Scientist: The starting design is a 63-residue minibinder against a lysozyme from Burkholderiaceae.

Target: MNWLEMAIDLAKQFEGCELKAYPDPAKGWLVPTIGYGATGYGINRDTVWTQDQADSDLVNRMRTIGSQLNTLVKVPMTDEQKGALADFAYNLGLTALSNSTLLRLFNSGDAQAASGEFGKWIHAGGVTLPGLVKRRDAERALFLLGS

Starting binder: VKLTPRQKLERRKRELARIIREQRRGMAAKEAAGTSEGEDKLQDEAVLRNAQKQYARVKARLQ

Folding the sequences together gives this model.
């Protein structure tokens, strides 16, 4: 599998998929959401997708993330490393990754140390979110497989 | 007796609501103590948003 297939497989393991639009938890219908967490232009409260449309949207968003990773990462990436980082960015955001100790260590050439940083992104205010533990563990395992 | 799919979703919704409340409480405590800064703040924000997204999906499925 290439990096894109690996990233999509991770995202599908951990993201639910909704084929009818639903409101954002904080912004309500100002930010209608659908598919694997998609928001933005063309998505409104009446939007309904087929499964193929949801899957195509995930592929497109992962391709965009992959292009941004090529800019943010300053060292060669294996497909496994890129797949892991793409899922991390899809789940937590490119801003989180770009400002992370994880990225800084990876760019310094220390992939082993960078792998240790995934597990820090599992809690807020001292409360651990168990679903994120499993996701960060899966990302780290994939990252190390390519390292 | 195993739970129905709807009962599993209701339980998950309650669990996520509790987690979100506790996370907000912890983040507010860090803000009050002046320790909410840098990468730790980004971690807290990203994780809270993730819990909120999960909650919204469960809520949508219960509609």
């Amino acid at each position: 599998m290439n990096w894109l297939e690996m990233a999509i497989d991770l995202a599908k393991q951990f993201e639910g998929c909704e084929l009818k639009a639903y409101p954002d938890p904080a912004k309500g219908w100002l930010v209608p959401t659908i598919g694997y967490g998609a928001t933005g232009y063309g998505i409104n409260r009446d939007t309904v997708w087929t499964q193929d449309q949801a899957d195509s949207d995930l592929v497109n968003r992962m391709r965009t993330i992959g292009s941004q990773l090529n800019t943010l990462v300053k060292v060669p990436m294996t497909d496994e490393q890129k797949g892991a980082l793409a899922d991390f960015a899809y789940n937590l955001g490119l801003t989180a990754l770009s400002n992370s100790t994880l990225l800084r260590l990876f760019n310094s050439g220390d992939a082993q140390a960078a792998s240790g940083e995934f597990g820090k992104w599992i809690h807020a205010g001292g409360v651990t979110l168990p679903g994120l533990v499993k996701r960060r563990d899966a990302e780290r395992a994939l990252f190390l497989l390519g390292s | 007796v195993k739970l129905t799919p709807r009962q599993k979703l209701e339980r998950r919704k309650r669990e996520l609501a509790r987690i979100i409340r506790e996370q907000r409480r912890g983040m507010a405590a860090k803000e009050a103590a002046g320790t909410s800064e840098g990468e730790d703040k980004l971690q807290d924000e990203a994780v809270l948003r993730n819990a909120q997204k999960q909650y919204a999906r469960v809520k949508a499925r219960l509609q």

How does it sit?

Colleague: Its second helix does most of the work, running from the target's Thr101 and Trp121, past Leu92 and Leu132, to Tyr22 and Glu18. Its first helix touches the target loop carrying Ala124, Val127 and Leu129. Every structure and binding outcome here is computed, not measured.

Scientist: We'll compare each mutant with the template, the best design so far. Mutations are always in the binder, and the residues they touch are the target's. Gln43 rests on Lys120 and Trp121. How does Q43P affect the bound state?

Colleague: It is predicted to be greatly destabilised. No reliable pose emerges, probably because proline disrupts the second helix.

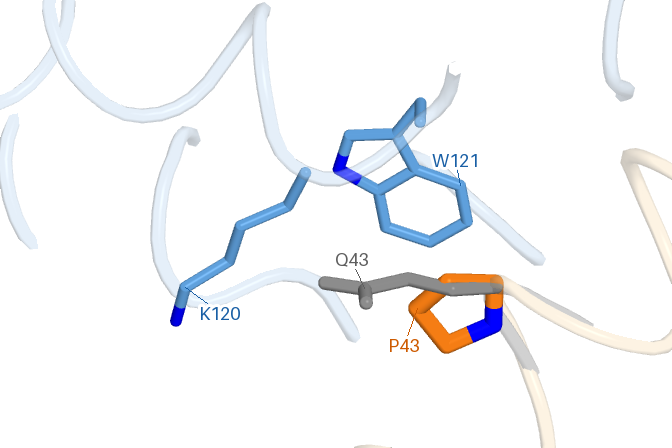
Q43P beside the target's Lys120 and Trp121, with the old side chain gray, the new one orange and target residues blue. Dashes in these pictures mark polar contacts in a single prediction; the description keeps to bonds found in a majority of the models.

Scientist: Should G26H, Q43Y, D44Q and A60W go into affinity maturation together? Gly26 grazes Gly125, Gln43 meets Lys120 and Trp121, Asp44 meets Ala124, and Ala60 meets Tyr22.

Colleague: No, predicted binding falls sharply. Tyr43 hydrogen-bonds to the backbone of Ile122 and His123, and Trp60 reaches Pro23 and Trp29. But the binder's Leu42 and Ala46 lose Trp121, so the added bulk may displace the helix.

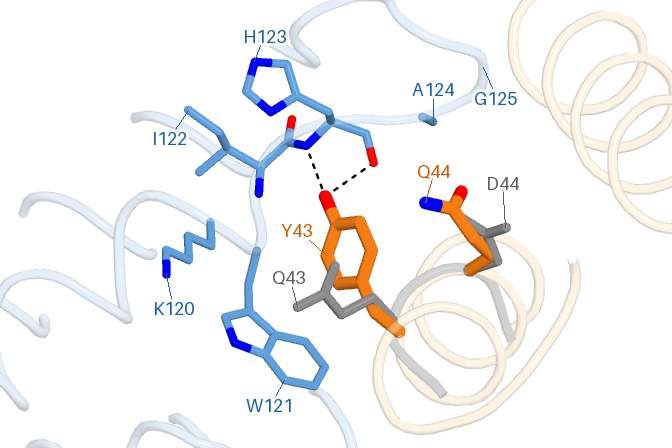
Q43Y and D44Q along target residues Lys120 to Gly125.

Scientist: Asp44 touches Ala124, Asn50 bonds to Asn91's backbone, Ala60 touches Tyr22, and Arg61 salt-bridges Glu18. Should I worry about D44I, N50Q, A60S and R61N?

Colleague: Yes, binding is predicted to worsen greatly. Gln50 adds a hydrogen bond to Asn91, but Ser60 leaves Tyr22, and the binder's salt bridges to Glu18 and Glu15 vanish. That end of the helix probably loses its anchoring.

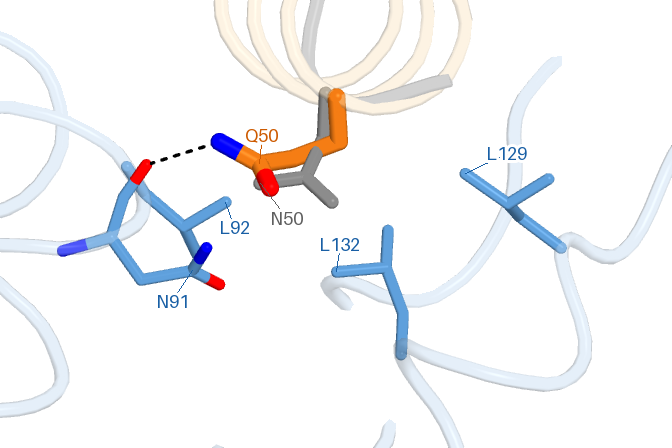
N50Q near the target's Asn91, Leu92 and Leu132.

Scientist: Is the mutant with E22P, D44I, Q52P and R61Y a poorer binder? The old residues touch Val127 (faintly), Ala124, Pro25 and Glu18, respectively.

Colleague: Yes, far poorer in prediction, with no dependable pose. A proline in each helix is the likeliest cause.

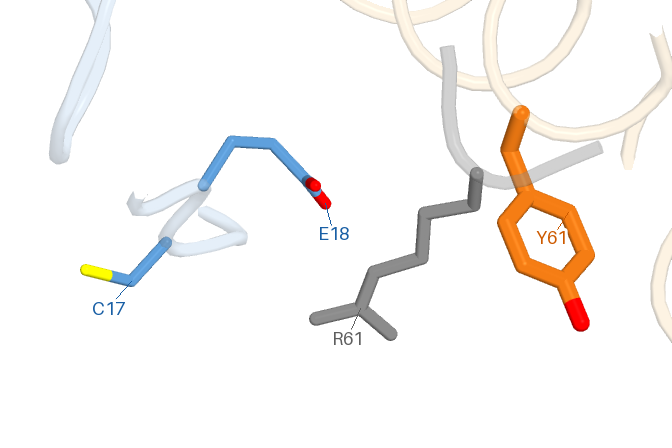
R61Y laid onto the earlier pose, beside the target's Cys17 and Glu18.

Scientist: What do E22N, Q23N, A46I and V47A do to affinity? Glu22 skims Val127, Gln23 meets Ala124, Ala46 meets Leu92 and Trp121, and Val47 nestles among Ile122, His123, Ala124, Leu129 and Leu132.

Colleague: They greatly reduce predicted affinity. Ala47 keeps only His123 and Ala124, and Ile46 misses Trp121. Shrinking residue 47 plausibly leaves a hydrophobic hollow unfilled.

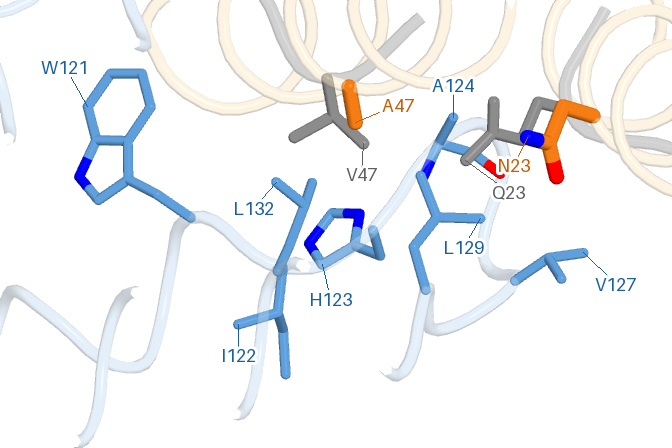
V47A and Q23N near the target's His123, Ala124, Leu129 and Leu132.

Scientist: Do D44A, A51L, A60L and R61F improve binding? They replace residues touching Ala124, Leu129, Tyr22 and Glu18, respectively.

Colleague: No, modelled binding is worse. Leu51 keeps Leu129 and Leu60 adds Glu18, but Ala44 loses contact and Phe61 hardly reaches Glu18. The binder's Arg57 picks up that salt bridge, while its Leu42 and Ala46 lose Trp121, which may be the greater cost.

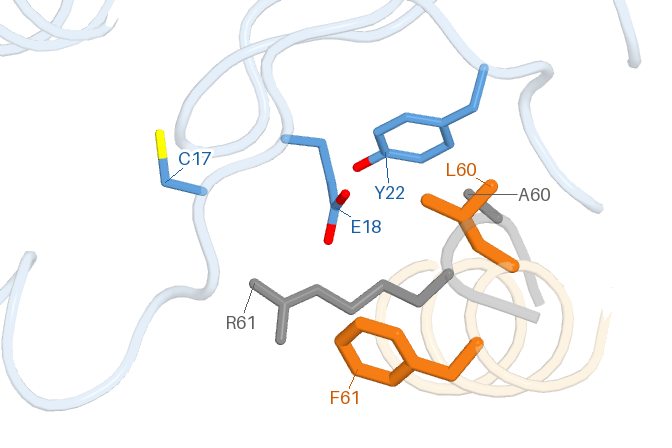
A60L and R61F beside the target's Cys17, Glu18 and Tyr22.

Scientist: Glu39 touches Ser100 and Trp121 and hydrogen-bonds to Thr101's side chain and backbone, close to the like-charged Glu117. What does E39Y do to the bound state?

Colleague: The prediction is that it destabilises it. Tyr39 removes the like charge but keeps only the backbone bond to Thr101. The carboxylate's bonding seems worth more than any repulsion costs.

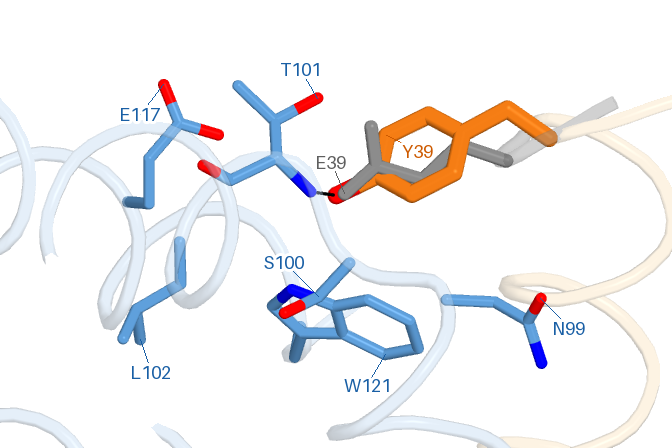
E39Y near the target's Ser100, Thr101, Glu117 and Trp121.

Scientist: Should we adopt Q23K, E39F, A46L and K53E? Gln23 touches Ala124, Glu39 holds Thr101, Ala46 meets Leu92 and Trp121, and Lys53 brushes Pro25 and Asn91.

Colleague: No, they are expected to undermine binding severely, and no convincing pose forms. Phenylalanine cannot make glutamate's hydrogen bonds, though any of the four could contribute.

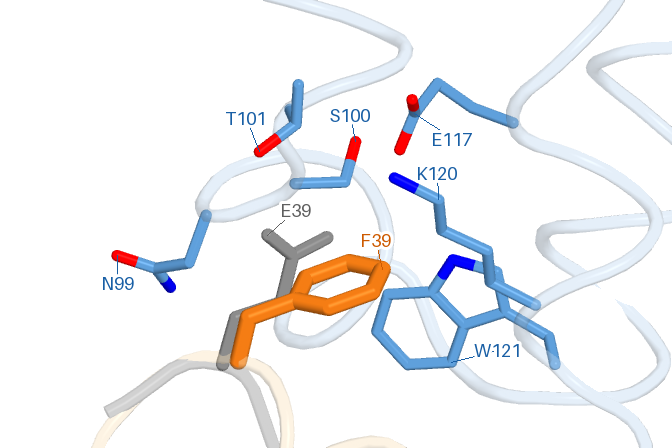
E39F laid onto the earlier pose, near the target's Thr101 and Trp121.

Scientist: Could Q43I, V47I, R49Y and A51E wreck binding? Gln43 lies on Lys120 and Trp121, Val47 sits between His123 and Leu132, Arg49 salt-bridges Asp24, and Ala51 touches Leu129.

Colleague: No, they are predicted to enhance it, and this becomes the template. Ile43 and Glu51 keep their partners, Ile47 now reaches Leu92 and Trp121, and Tyr49 hydrogen-bonds to Asp24 while lying against Pro25. Fuller hydrophobic packing may explain it, but no mutation can be credited alone.

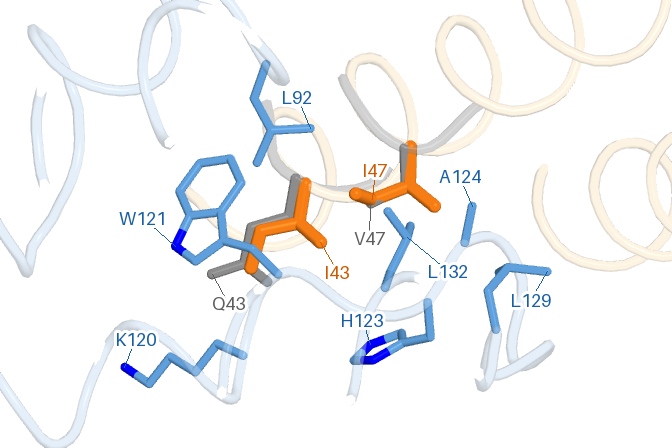
V47I and Q43I among the target's Leu92, Lys120, Trp121 and Leu132.

Scientist: Now Gln23 touches Ala124 and Val127, Ile43 covers Lys120 and Trp121, and Ala46 only skims Leu92, Ala96 and Trp121. Do Q23N, I43A and A46F weaken binding?

Colleague: Yes, greatly, the predictions say. Asn23 loses Val127, Ala43 loses Lys120, and Phe46 settles on Thr95 and Ala96. The binder's Leu42 also leaves Trp121, suggesting the ring pushes the helix aside.

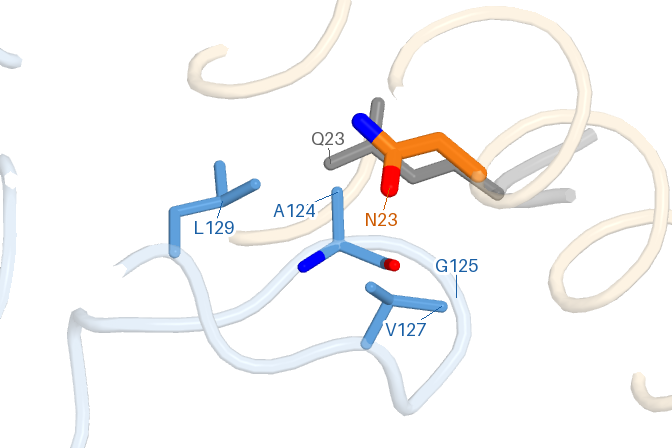
Q23N beside the target's Ala124 and Val127.

Scientist: How do I19W, E22Y, N50L and A60K affect affinity? Ile19 touches Leu129, Glu22 grazes Gly125 and Val127, Asn50 bonds to Asn91, and Ala60 touches Tyr22.

Colleague: Computed affinity drops steeply, without a trustworthy pose. Leucine cannot replace the hydrogen bond, and the rings may crowd the target loop, but the cause is uncertain.

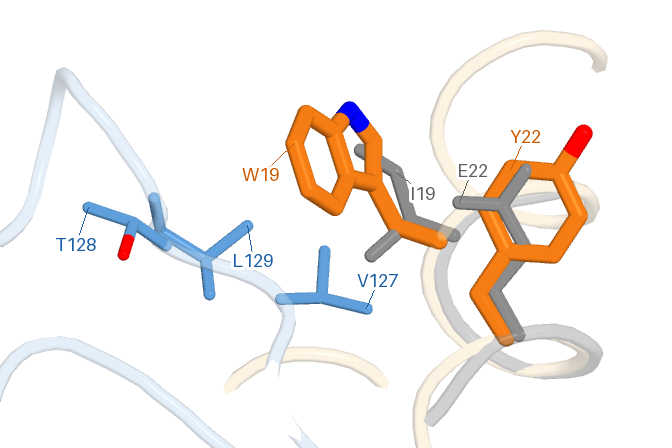
I19W and E22Y laid onto the earlier pose, near the target's Val127 and Leu129.

Scientist: Do E22Q, K30Y, D44I and R57L help? Glu22 and Lys30 graze Gly125, Asp44 bonds to its backbone, and Arg57 lies on Glu18 and Tyr22.

Colleague: No, predicted binding is much worse. Ile44 keeps Ala124 but forfeits the hydrogen bond, and Tyr30 makes no lasting contact. Leu57 keeps its neighbours and adds Gly16, yet removes a positive charge beside Glu18. Those polar losses may matter.

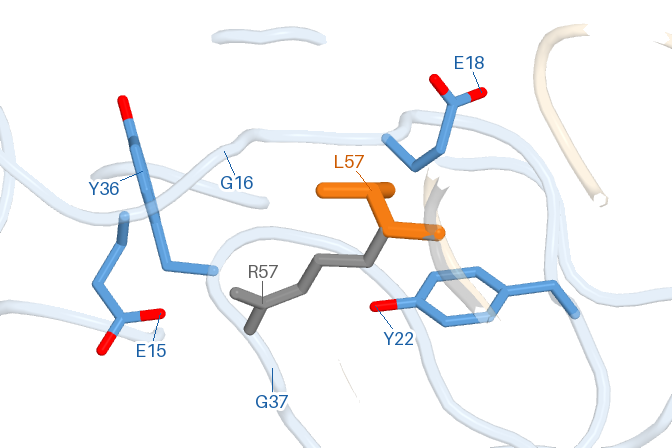
R57L near the target's Gly16, Glu18 and Tyr22.

Scientist: Gln23 meets Ala124 and Val127, Leu42 meets Ala96, Asn99 and Trp121, and Ala46 skims Leu92. How does the bound state fare with Q23V, L42K and A46W?

Colleague: It is destabilised in the prediction. Val23 keeps both partners and Trp46 touches Leu92, but Lys42 holds nothing steadily. A charge probably suits that largely nonpolar patch poorly.

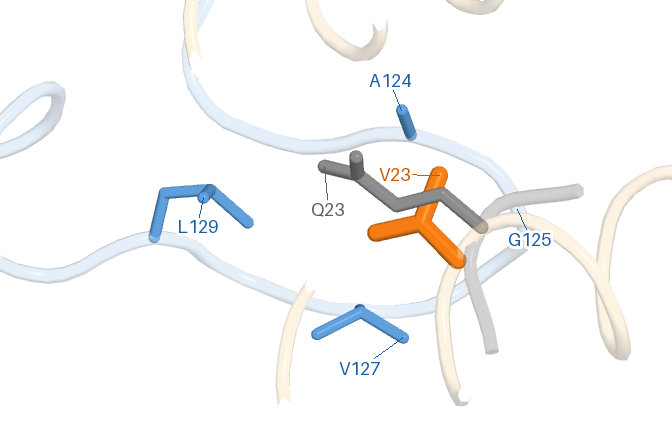
Q23V beside the target's Ala124 and Val127.

Scientist: Are M27F, K53M, A56Y and R57I worth carrying forward? Met27 brushes Ala124 and Gly125, Lys53 bonds to Asn91's backbone, Ala56 touches Tyr22 and Pro25, and Arg57 touches Glu18 and Tyr22.

Colleague: No, modelled binding suffers badly. Phe27 packs more closely and Met53 gains Tyr22, but the Asn91 bond goes and Tyr56 trades Tyr22 for Pro23. Removing two positive charges near the target's Glu18 and Asp24 may also hurt.

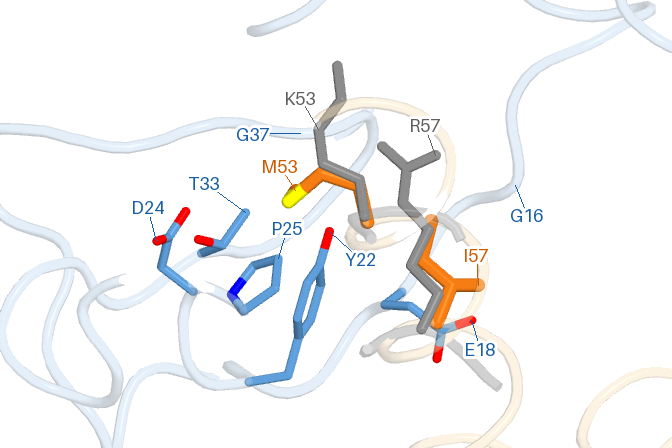
R57I and K53M near the target's Glu18, Tyr22, Asp24 and Pro25.

Scientist: Should I worry about Q23A, given that Gln23 touches Ala124 and Val127?

Colleague: No, it is expected to strengthen binding, and it joins the template. Ala23 keeps Ala124, and the binder's Ile47 gains Leu129. A smaller side chain may let the target loop settle closer.

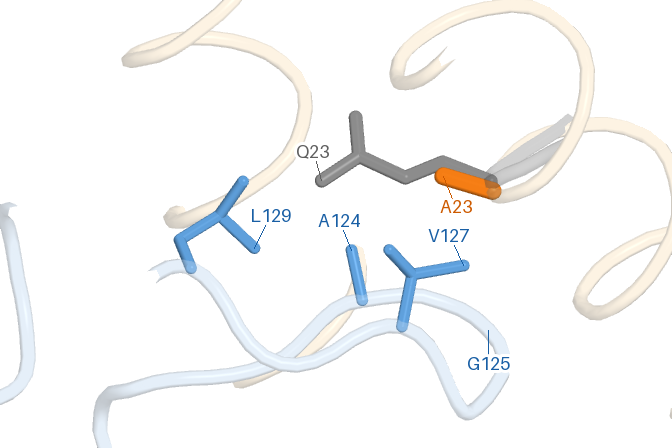
Q23A beside the target's Ala124, Val127 and Leu129.

Scientist: Is binding poorer with E22Y, I43E, I47V and E51K? Glu22 grazes Val127, Ile43 covers Lys120 and Trp121, Ile47 spans Leu92, Trp121 and Leu132, and Glu51 touches Leu129.

Colleague: Yes, it is predicted to be far poorer. Glu43 hydrogen-bonds to Ile122 and His123, and Lys51 adds Leu132, but Val47 loses Leu92 and Trp121. As with Tyr43, new hydrogen bonds apparently fail to offset lost packing.

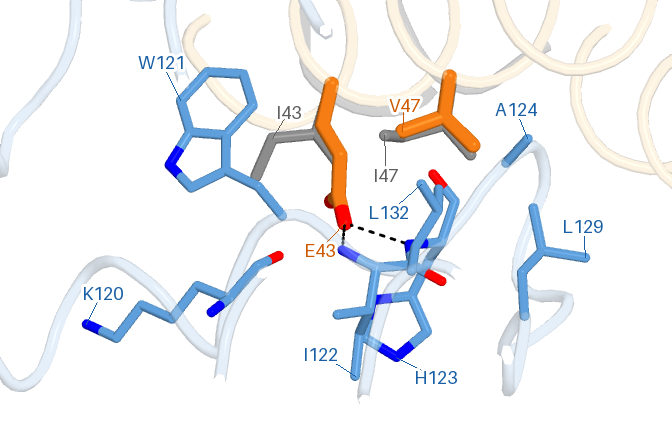
I47V and I43E near the target's Trp121, Ile122, His123 and Leu132.

Scientist: What do I19M, E31A and A46V do to affinity? Ile19 touches Leu129, Glu31 has no steady partner, and Ala46 skims Leu92, Ala96 and Trp121.

Colleague: They raise predicted affinity, and all are kept. Met19 adds Val127, Ala31 stays clear of the target, and Val46 engages all three neighbours. Valine may fit where larger residues did not, though the three mutations share the credit.

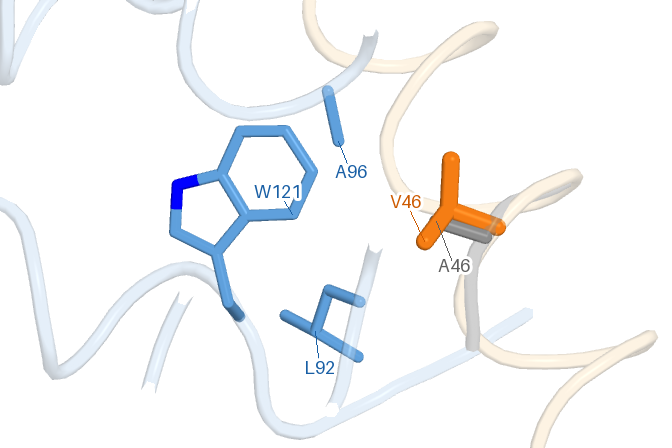
A46V among the target's Leu92, Ala96 and Trp121.

Scientist: Which design is best overall?

Colleague: That one, carrying I19M, Q23A, E31A, Q43I, A46V, V47I, R49Y and A51E. Its predicted binding is far better than the start's, with a confidently modelled interface.

Final binder: VKLTPRQKLERRKRELARMIREARRGMAAKAAAGTSEGEDKLIDEVILYNEQKQYARVKARLQ

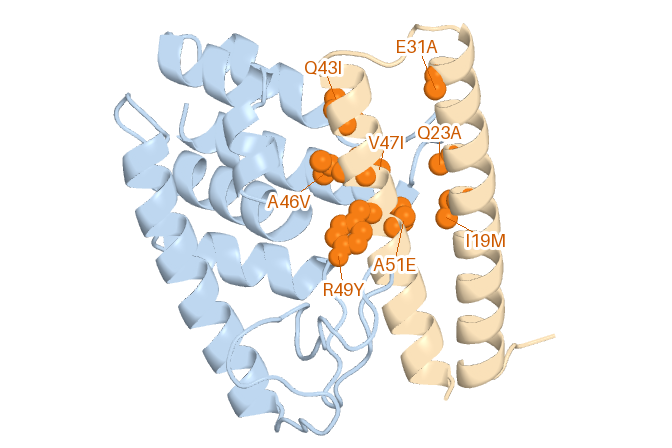
The final complex, with the target pale blue, the binder pale orange and mutated side chains as orange spheres.

Scientist: So what does this target want?

Colleague: The predictions favor an aliphatic core of binder Leu42, Ile43, Val46 and Ile47 against the target's Trp121, Leu92 and Leu132. On the first helix, they favor a small Ala23, with Met19 alongside, against the Ala124 to Leu129 loop.

Around that core they favor polar anchors from binder to target: Glu39 to Thr101 and Lys120, Asp44 to Gly125, Tyr49 to Asp24, Asn50 to Asn91, and Arg57 and Arg61 to Glu18.

They disfavor helix prolines, charge at binder positions 42 and 43, anything larger than valine at 46, shrinking 47, and trading anchors for hydrophobic bulk. Only Q43P, E39Y and Q23A appear alone, so the other preferences are inferred from combinations.